# Editing a nanobody against a Microbacteriaceae ATP-binding protein

An arginine sits beside a leucine on one helix of our target, an ATP-binding protein from Microbacteriaceae. Arginine has two faces: a charged tip that donates hydrogen bonds and a long hydrocarbon stalk.

Target sequence, possibly a single domain: MSAARTEFDVPATVESLDVVQDRFAVWWDALGIDDVRLRFGLETALAEIAANIVEHTRRTDREAGRGYTVVLDATADELVAVLTDNGRPADVDLRAVTMADVDEESGRGLALAIAALDRLEHRHEDGHNIWTLACSR

Starting nanobody: QVQLVESGGGLVQAGGSLRLSCAASGSISSIFGMGWYRQAPGKQRELVATIVLSGSTVYADSVKGRFTISRDNAKNTVYLQMNSLKPEDTAVYYCRHLIQDGGTMEAYWGQGTQVTVSS

Predicted complex (target, then binder):
């Protein structure tokens, strides 16, 4: 079975977050999925992870040319996003994100992301942080 | 091994109320989100309500103002209070917990409980 897959690179900058959103929208629209809540959940989770990469890079690594690769892939059963950067190891504690003093807007976005995801994984290997987001379609 | 057990479903007349509960058991390290989904015959499973660890909630538009999600973290239990029930609320209701294992969070699902709302 063929799968809808797109891959693109962006700089780890605040300006690139809009690019990720725009490329997600194009990819999503091409899938023909009529599930608004799934879209918002996956889109929100993707945006949060991309923003985390930008913030982590800004705080820990000021080297020019830092970026990340986004892969969006849809099979018959699953939607998967993989983000791979080349920054220093991220110490991600998803408990801390959900336990933090979060305003209503931030908490609602996270609740939508959690409702959409079947799996969220982070690891650091060979100089890359790798984030995997998966949900059933 | 984690198991989720729903209870509280049944048959109720339109306008009535039901309270669902879902307890998680087994070797559980962290639960990050709890929620309820439903599936009517011939339809896709849809989100009804979710609550995250901070207490933030999301509801489907079709149940806002009628359903209330709550939790008891000490018992790893989520509840759904369903008021002003309508025939279109008839479905199998599934609980879902998003549980962390190391660097991964994964969803676990219950077996489902039938809710039937008669007119």
């Amino acid at each position: 079975m063929s799968a809808a897959r797109t891959e693109f690179d962006v700089p780890a900058t605040v300006e690139s977050l809009d690019v990720v959103q725009d490329r997600f929208a194009v990819w999503w629209d091409a899938l023909g999925i009529d599930d608004v809540r799934l879209r918002f959940g996956l889109e929100t989770a993707l945006a949060e992870i991309a923003a985390n990469i930008v913030e982590h890079t800004r705080r820990t690594d000021r080297e020019a040319g830092r970026g990340y690769t986004v892969v969006l892939d849809a099979t018959a059963d699953e939607l998967v996003a993989v983000l791979t950067d080349n920054g220093r190891p991220a110490d991600v504690d998803l408990r801390a994100v959900t336990m933090a003093d979060v305003d209503e807007e931030s908490g609602r976005g996270l609740a939508l992301a959690i409702a959409a995801l079947d799996r969220l994984e982070h690891r650091h290997e060979d100089g890359h942080n790798i984030w995997t987001l998966a949900c059933s379609r | 091994q984690v198991q989720l057990v729903e209870s509280g479903g049944g048959l109720v007349q339109a306008g009535g109320s039901l309270r669902l509960s879902c307890a998680a058991s087994g070797s559980i390290s962290s639960i990050f989100g709890m929620g309820w989904y439903r599936q009517a015959p011939g339809k896709q499973r849809e989100l009804v309500a979710t609550i995250v660890l901070s207490g933030s909630t999301v509801y489907a538009d079709s149940v806002k103002g009628r359903f209330t999600i709550s939790r008891d973290n000490a018992k790893n239990t989520v509840y759904l209070q369903m008021n002003s029930l309508k025939p279109e609320d008839t479905a199998v209701y599934y609980c879902r917990h998003l549980i962390q294992d190391g660097g991964t969070m994964e969803a676990y699902w219950g077996q489902g409980t039938q809710v039937t709302v008669s007119s």

Every structure and binding outcome here is a computer prediction, not a measurement. Each step makes replacements in the reference, the best nanobody so far. Numbering is sequential along each chain and follows no antibody scheme.

## R96N

What happens when CDR3's Arg96 becomes a shorter, neutral asparagine? The starting nanobody has no reliable pose, so its contacts are unknown.

Prediction: The replacement is expected to hurt. The pose stays uncertain, offering no explanation.

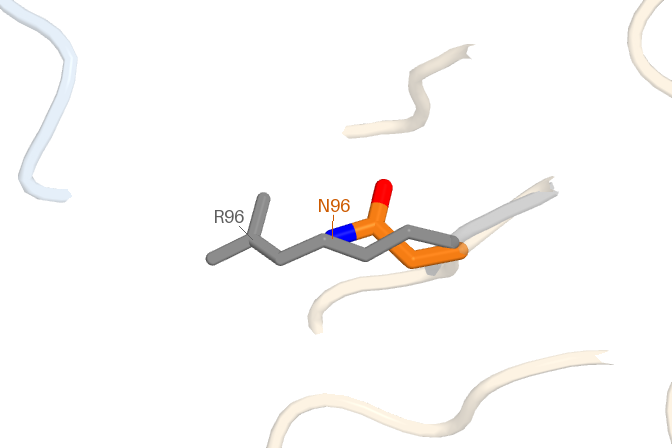
R96N, with the old binder overlaid on the new pose, old side chain gray and new orange; no target residue (blue in close-ups) is near enough to draw. Throughout, dashed lines are the polar contacts of just the one model drawn; the text follows the consensus of the predictions, so the two can differ.

## T50V

Does it matter if CDR2's Thr50, also without known contacts, trades its hydroxyl for a methyl?

Prediction: Modelled binding is essentially unchanged, and the pose remains unresolved. Threonine stays.

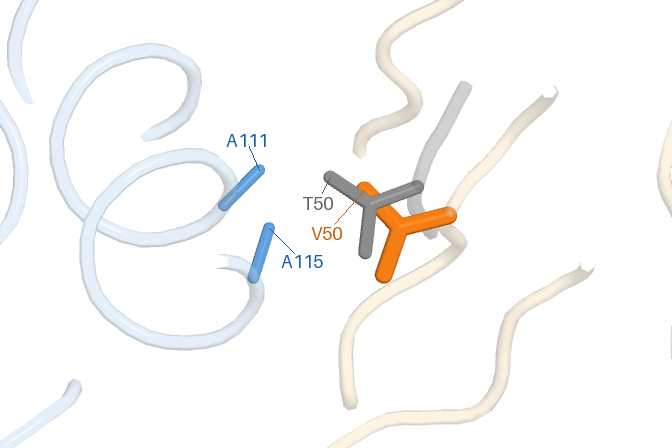
T50V with the target's Ala111 and Ala115.

## V58F and M105E

What about an aromatic ring for CDR2's Val58 and an acid for CDR3's Met105? Neither has dependable contacts yet.

Prediction: The pair is predicted to diminish binding. With no trustworthy pose, the cause is unclear.

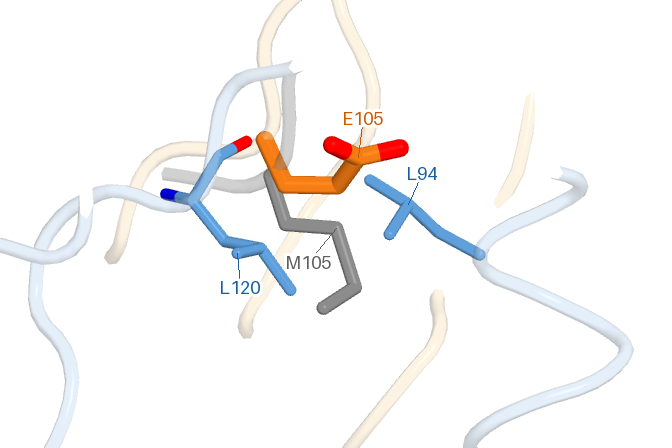
M105E with the target's Leu94 and Leu120.

## F32I

How does a branched isoleucine compare with Phe32 in CDR1, whose partners are unknown?

Prediction: F32I is predicted to stabilize the complex and becomes the reference. A credible pose emerges, with Ile32 against the target's Arg95, Thr98 and Ile114. The smaller side chain may fit between these helical residues more easily than a ring.

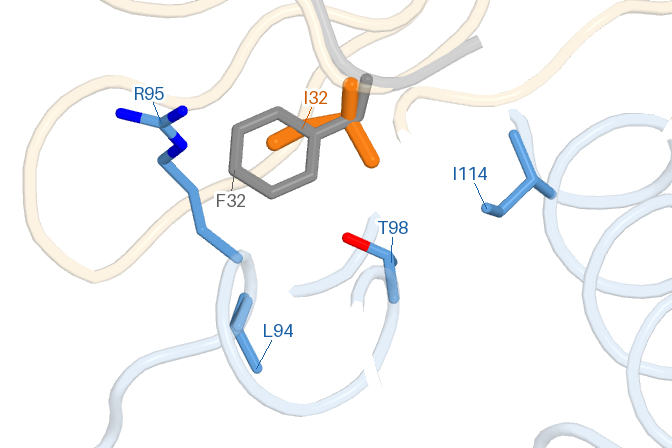
F32I with the target's Leu94, Arg95, Thr98 and Ile114.

## G103S

What does a serine do in place of CDR3's Gly103, which forms a backbone hydrogen bond with the target's His122?

Prediction: It is expected to help, and is carried forward. Ser103 keeps that bond and adds another to the same residue's backbone, so its hydroxyl probably secures the loop against the target's strand.

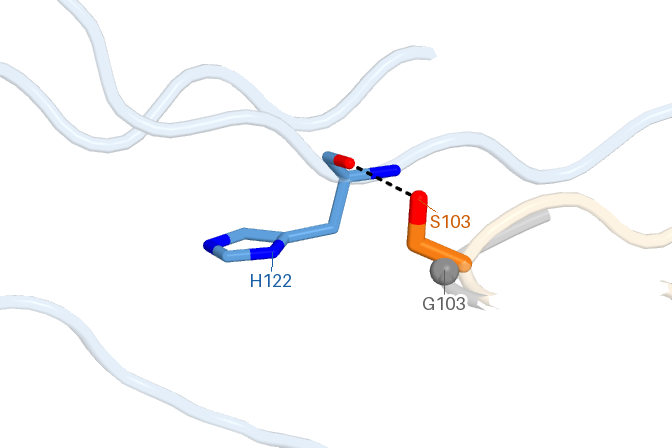
G103S with the target's His122.

## S103L and M105D

What if Ser103 becomes leucine and Met105 aspartate? The serine bonds to the target's His122, while the methionine rests on its Leu94 and Leu120 and pairs with Leu120's backbone.

Prediction: Together they are predicted to destabilize the complex. Backbone pairing survives and the binder's Thr104 meets the target's Arg119, but the serine's extra bond and the methionine's packing disappear. Either loss could be responsible.

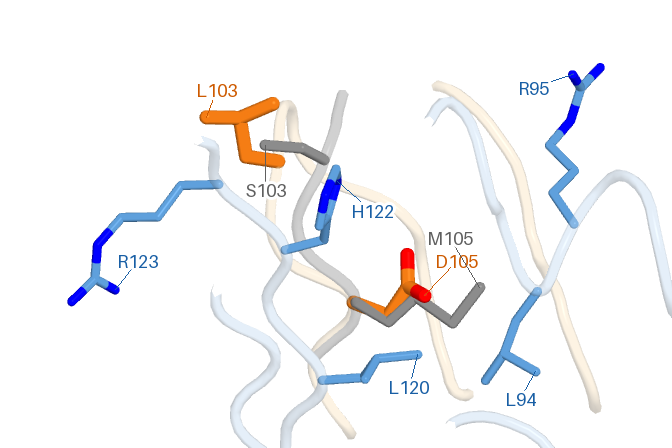
S103L and M105D with the target's Leu94, Arg95, Leu120, His122 and Arg123.

## R96A and S103E

How does the complex respond to alanine at 96 and glutamate at 103? Arg96 bonds to the backbone of the target's Ile114 and Leu117 and touches Ala115; Ser103 holds its His122.

Prediction: The combination is expected to hurt badly, and the pose becomes unreliable. Alanine cannot replace arginine's hydrogen bonds, though the glutamate may contribute too.

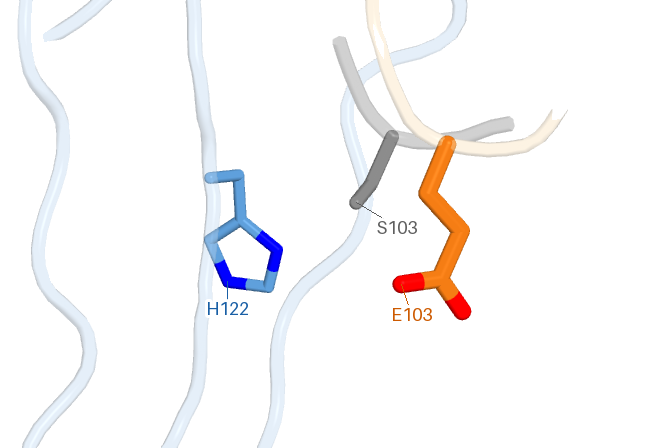
S103E, overlaid on the earlier pose, with the target's His122.

## G33W

What follows when CDR1's Gly33, which only grazes the target's Ile114, becomes tryptophan?

Prediction: G33W is predicted to diminish binding sharply. No convincing pose remains, suggesting too little room for a double ring beside this helix.

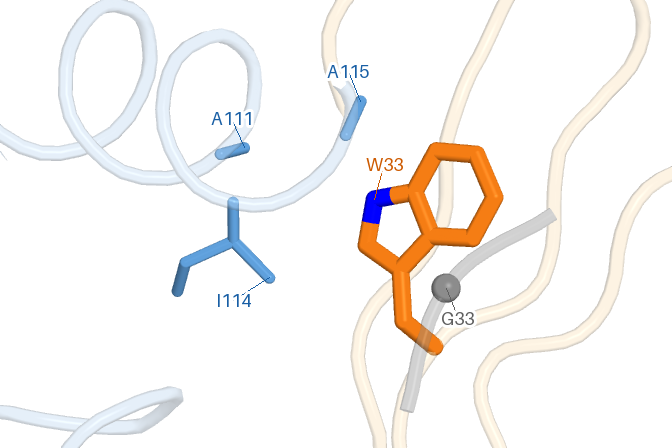
G33W with the target's Ala111, Ile114 and Ala115.

## R96N in the current reference

What does asparagine do here, where Arg96 reaches the backbone of the target's Ile114 and Leu117 and lies against Ala115?

Prediction: It is predicted to destabilize the complex severely, leaving the pose uncertain. Asparagine can donate hydrogen bonds, but probably lacks the length and charge to engage the carbonyls at this helix's end.

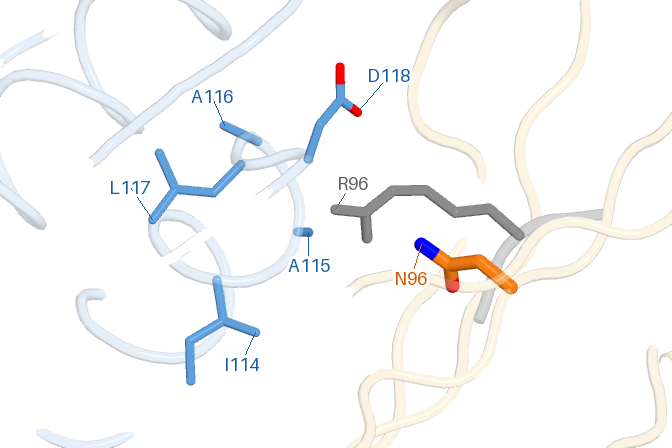
R96N with the target's residues Ile114 through Asp118.

## L98F

How does phenylalanine compare with CDR3's Leu98, which leans on the target's Ile114?

Prediction: The ring is predicted to boost binding and joins the reference. Phe98 contacts both Ile114 and Leu117 on the target, likely covering more hydrophobic surface.

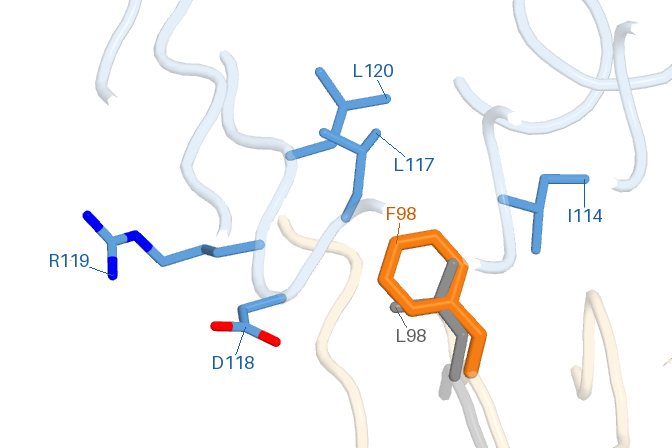
L98F with the target's Ile114, Leu117, Asp118, Arg119 and Leu120.

## V58Q

What if Val58, nestled against the target's Arg108 and Leu112, becomes glutamine?

Prediction: This is expected to hurt considerably, and the model no longer places the binder reliably. A flexible polar side chain may be a poor partner for a leucine and an arginine's stalk.

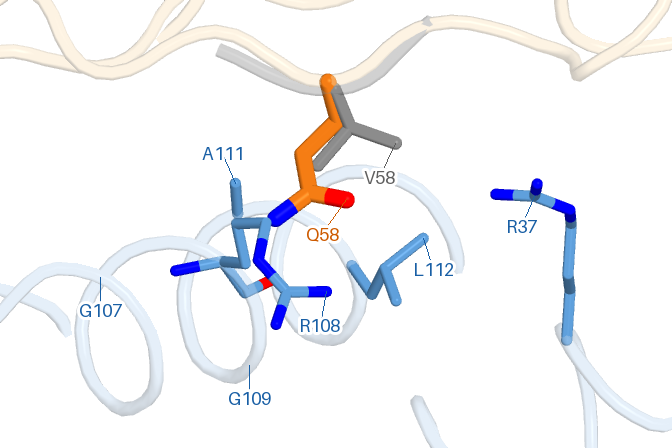
V58Q, overlaid on the earlier pose, with target residues including Arg108, Ala111 and Leu112.

## Q100Y

What does tyrosine change at CDR3's Gln100, which hydrogen-bonds to the backbone of the target's Arg95?

Prediction: Q100Y is predicted to boost binding greatly, giving a new reference. Tyr100 bonds to the backbone of the target's Val92 and Leu94 and packs along Asp93, Leu94 and Arg95. The binder's Ile32 and Leu53 gain contacts on this helix, while its Arg96 and Phe98 lose some elsewhere. Offering both a broad ring and hydrogen bonding probably suits this junction of loop and helix.

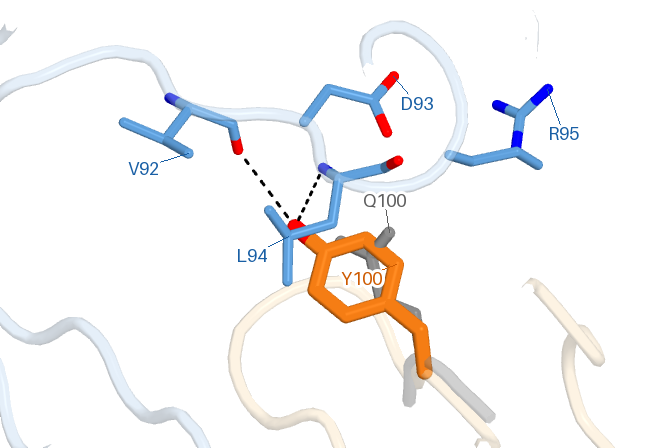
Q100Y with the target's Val92, Asp93, Leu94 and Arg95.

## V52I and Y59W

What comes of enlarging two CDR2 residues? Val52 sits on the target's Ala111 and Ile114, and Tyr59 just brushes its Arg37.

Prediction: The pair is predicted to stabilize the complex, and both are kept. Ile52 additionally reaches the target's Thr98 and Leu110, while Trp59 has no consistent partner. Fuller packing between the helices is a plausible cause, but neither replacement is tested alone.

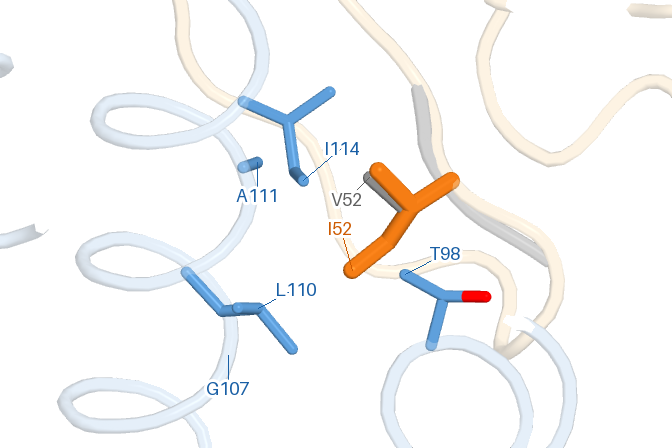
V52I with the target's Thr98, Gly107, Leu110, Ala111 and Ile114.

## L53H

How does histidine fare in place of CDR2's Leu53, which spans the target's Arg95, Thr98 and Met99?

Prediction: A steep drop in binding is predicted. His53 retains only Met99, and the binder's Ser30, Ile32 and Ile52 each lose a contact on that helix, despite gains around the target's Ile114. The flat, polar ring seems unable to reproduce leucine's fit.

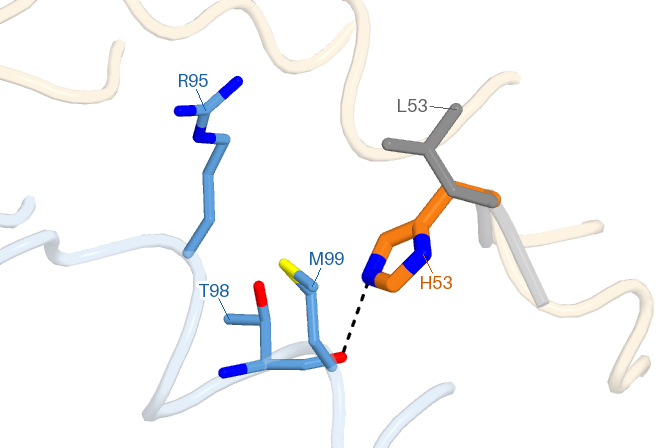
L53H with the target's Arg95, Thr98 and Met99.

## A107P

What does proline do at CDR3's Ala107, which touches the target's Asp118 and pairs with its backbone?

Prediction: A107P is expected to hurt substantially. Packing persists, but the backbone bond goes, as does the salt bridge from the binder's Arg96 to Asp118, amid other shifts. Proline has no amide hydrogen, which likely interrupts the strand pairing.

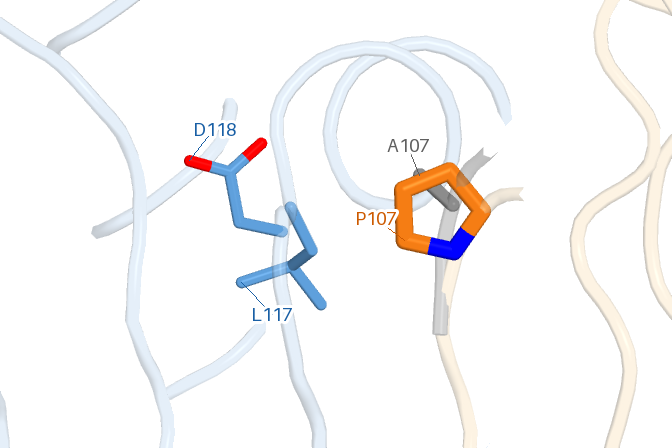
A107P with the target's Leu117 and Asp118.

## I32V and R96T

What if Ile32 and Arg96 both shrink? The isoleucine contacts the target's Leu94, Arg95 and Thr98; the arginine bonds to the backbone of its Ala115 and Leu117 and forms the Asp118 salt bridge.

Prediction: These replacements are predicted to destabilize the complex markedly. The binder adopts a different pose, with Val32 on the target's Leu112 and Thr96 lacking a steady partner. Losing arginine fits the earlier results, though valine's share is unknown.

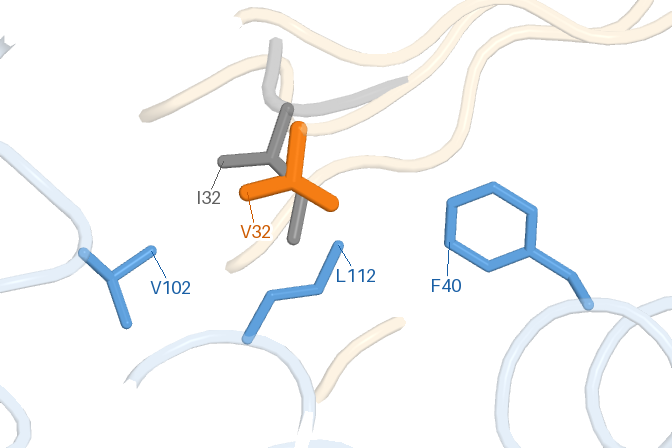
I32V, with the old binder overlaid on the new pose, and the target's Phe40, Val102 and Leu112.

## S30R and Y100Q

How do arginine at 30 and glutamine at 100 behave together? CDR1's Ser30 hydrogen-bonds to the target's Arg95, and Tyr100 engages its Val92 through Arg95.

Prediction: They are predicted to diminish binding heavily. Arg30 lies against the target's Arg95, bringing positive charges together, while Gln100 hardly reaches it. The Asp118 salt bridge also breaks. Repulsion and the missing ring may both contribute.

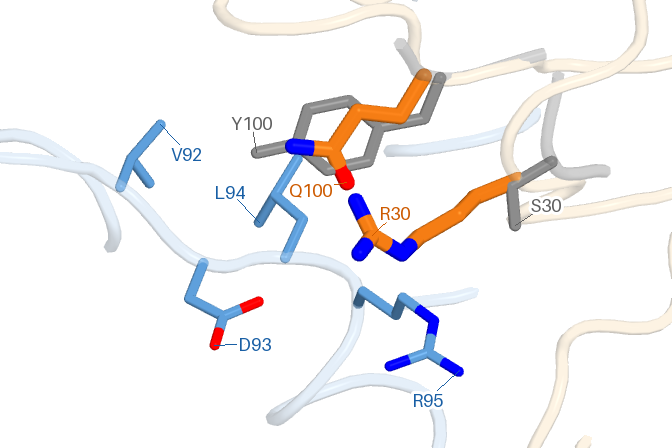
S30R and Y100Q with the target's Val92, Asp93, Leu94 and Arg95.

## The resulting nanobody

The best design carries F32I, V52I, Y59W, L98F, Q100Y and G103S. It is predicted to bind far better than the start, with a confidently modelled interface.

Final sequence: QVQLVESGGGLVQAGGSLRLSCAASGSISSIIGMGWYRQAPGKQRELVATIILSGSTVWADSVKGRFTISRDNAKNTVYLQMNSLKPEDTAVYYCRHFIYDGSTMEAYWGQGTQVTVSS

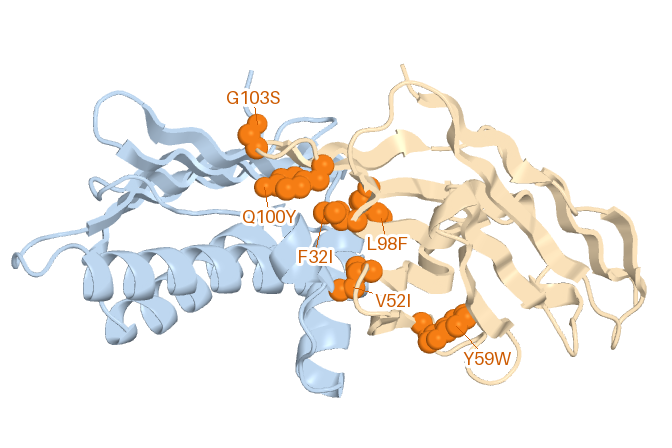
The final complex, target pale blue and binder pale orange, with side chains that differ from the start as orange spheres.

## What this target wants

On the target's helices, the predictions favor aliphatic side chains at binder positions 32, 52, 53 and 58, phenylalanine at 98, and glycine over tryptophan at 33. Around the target's Arg95, they favor Tyr100 and a small, neutral partner such as Ser30.

Along the target's strand, they favor CDR3 backbone pairing through positions 103, 105 and 107, with serine at 103 and hydrophobic methionine at 105. Binder Arg96 supplies the reach and charge for the nearby backbone carbonyls and the target's Asp118.

They disfavor shortening Arg96, polar replacements at 53 or 58, and proline at 107. Acids at 103 or 105 and a positive charge at 30 also look risky, though these appear only alongside other replacements.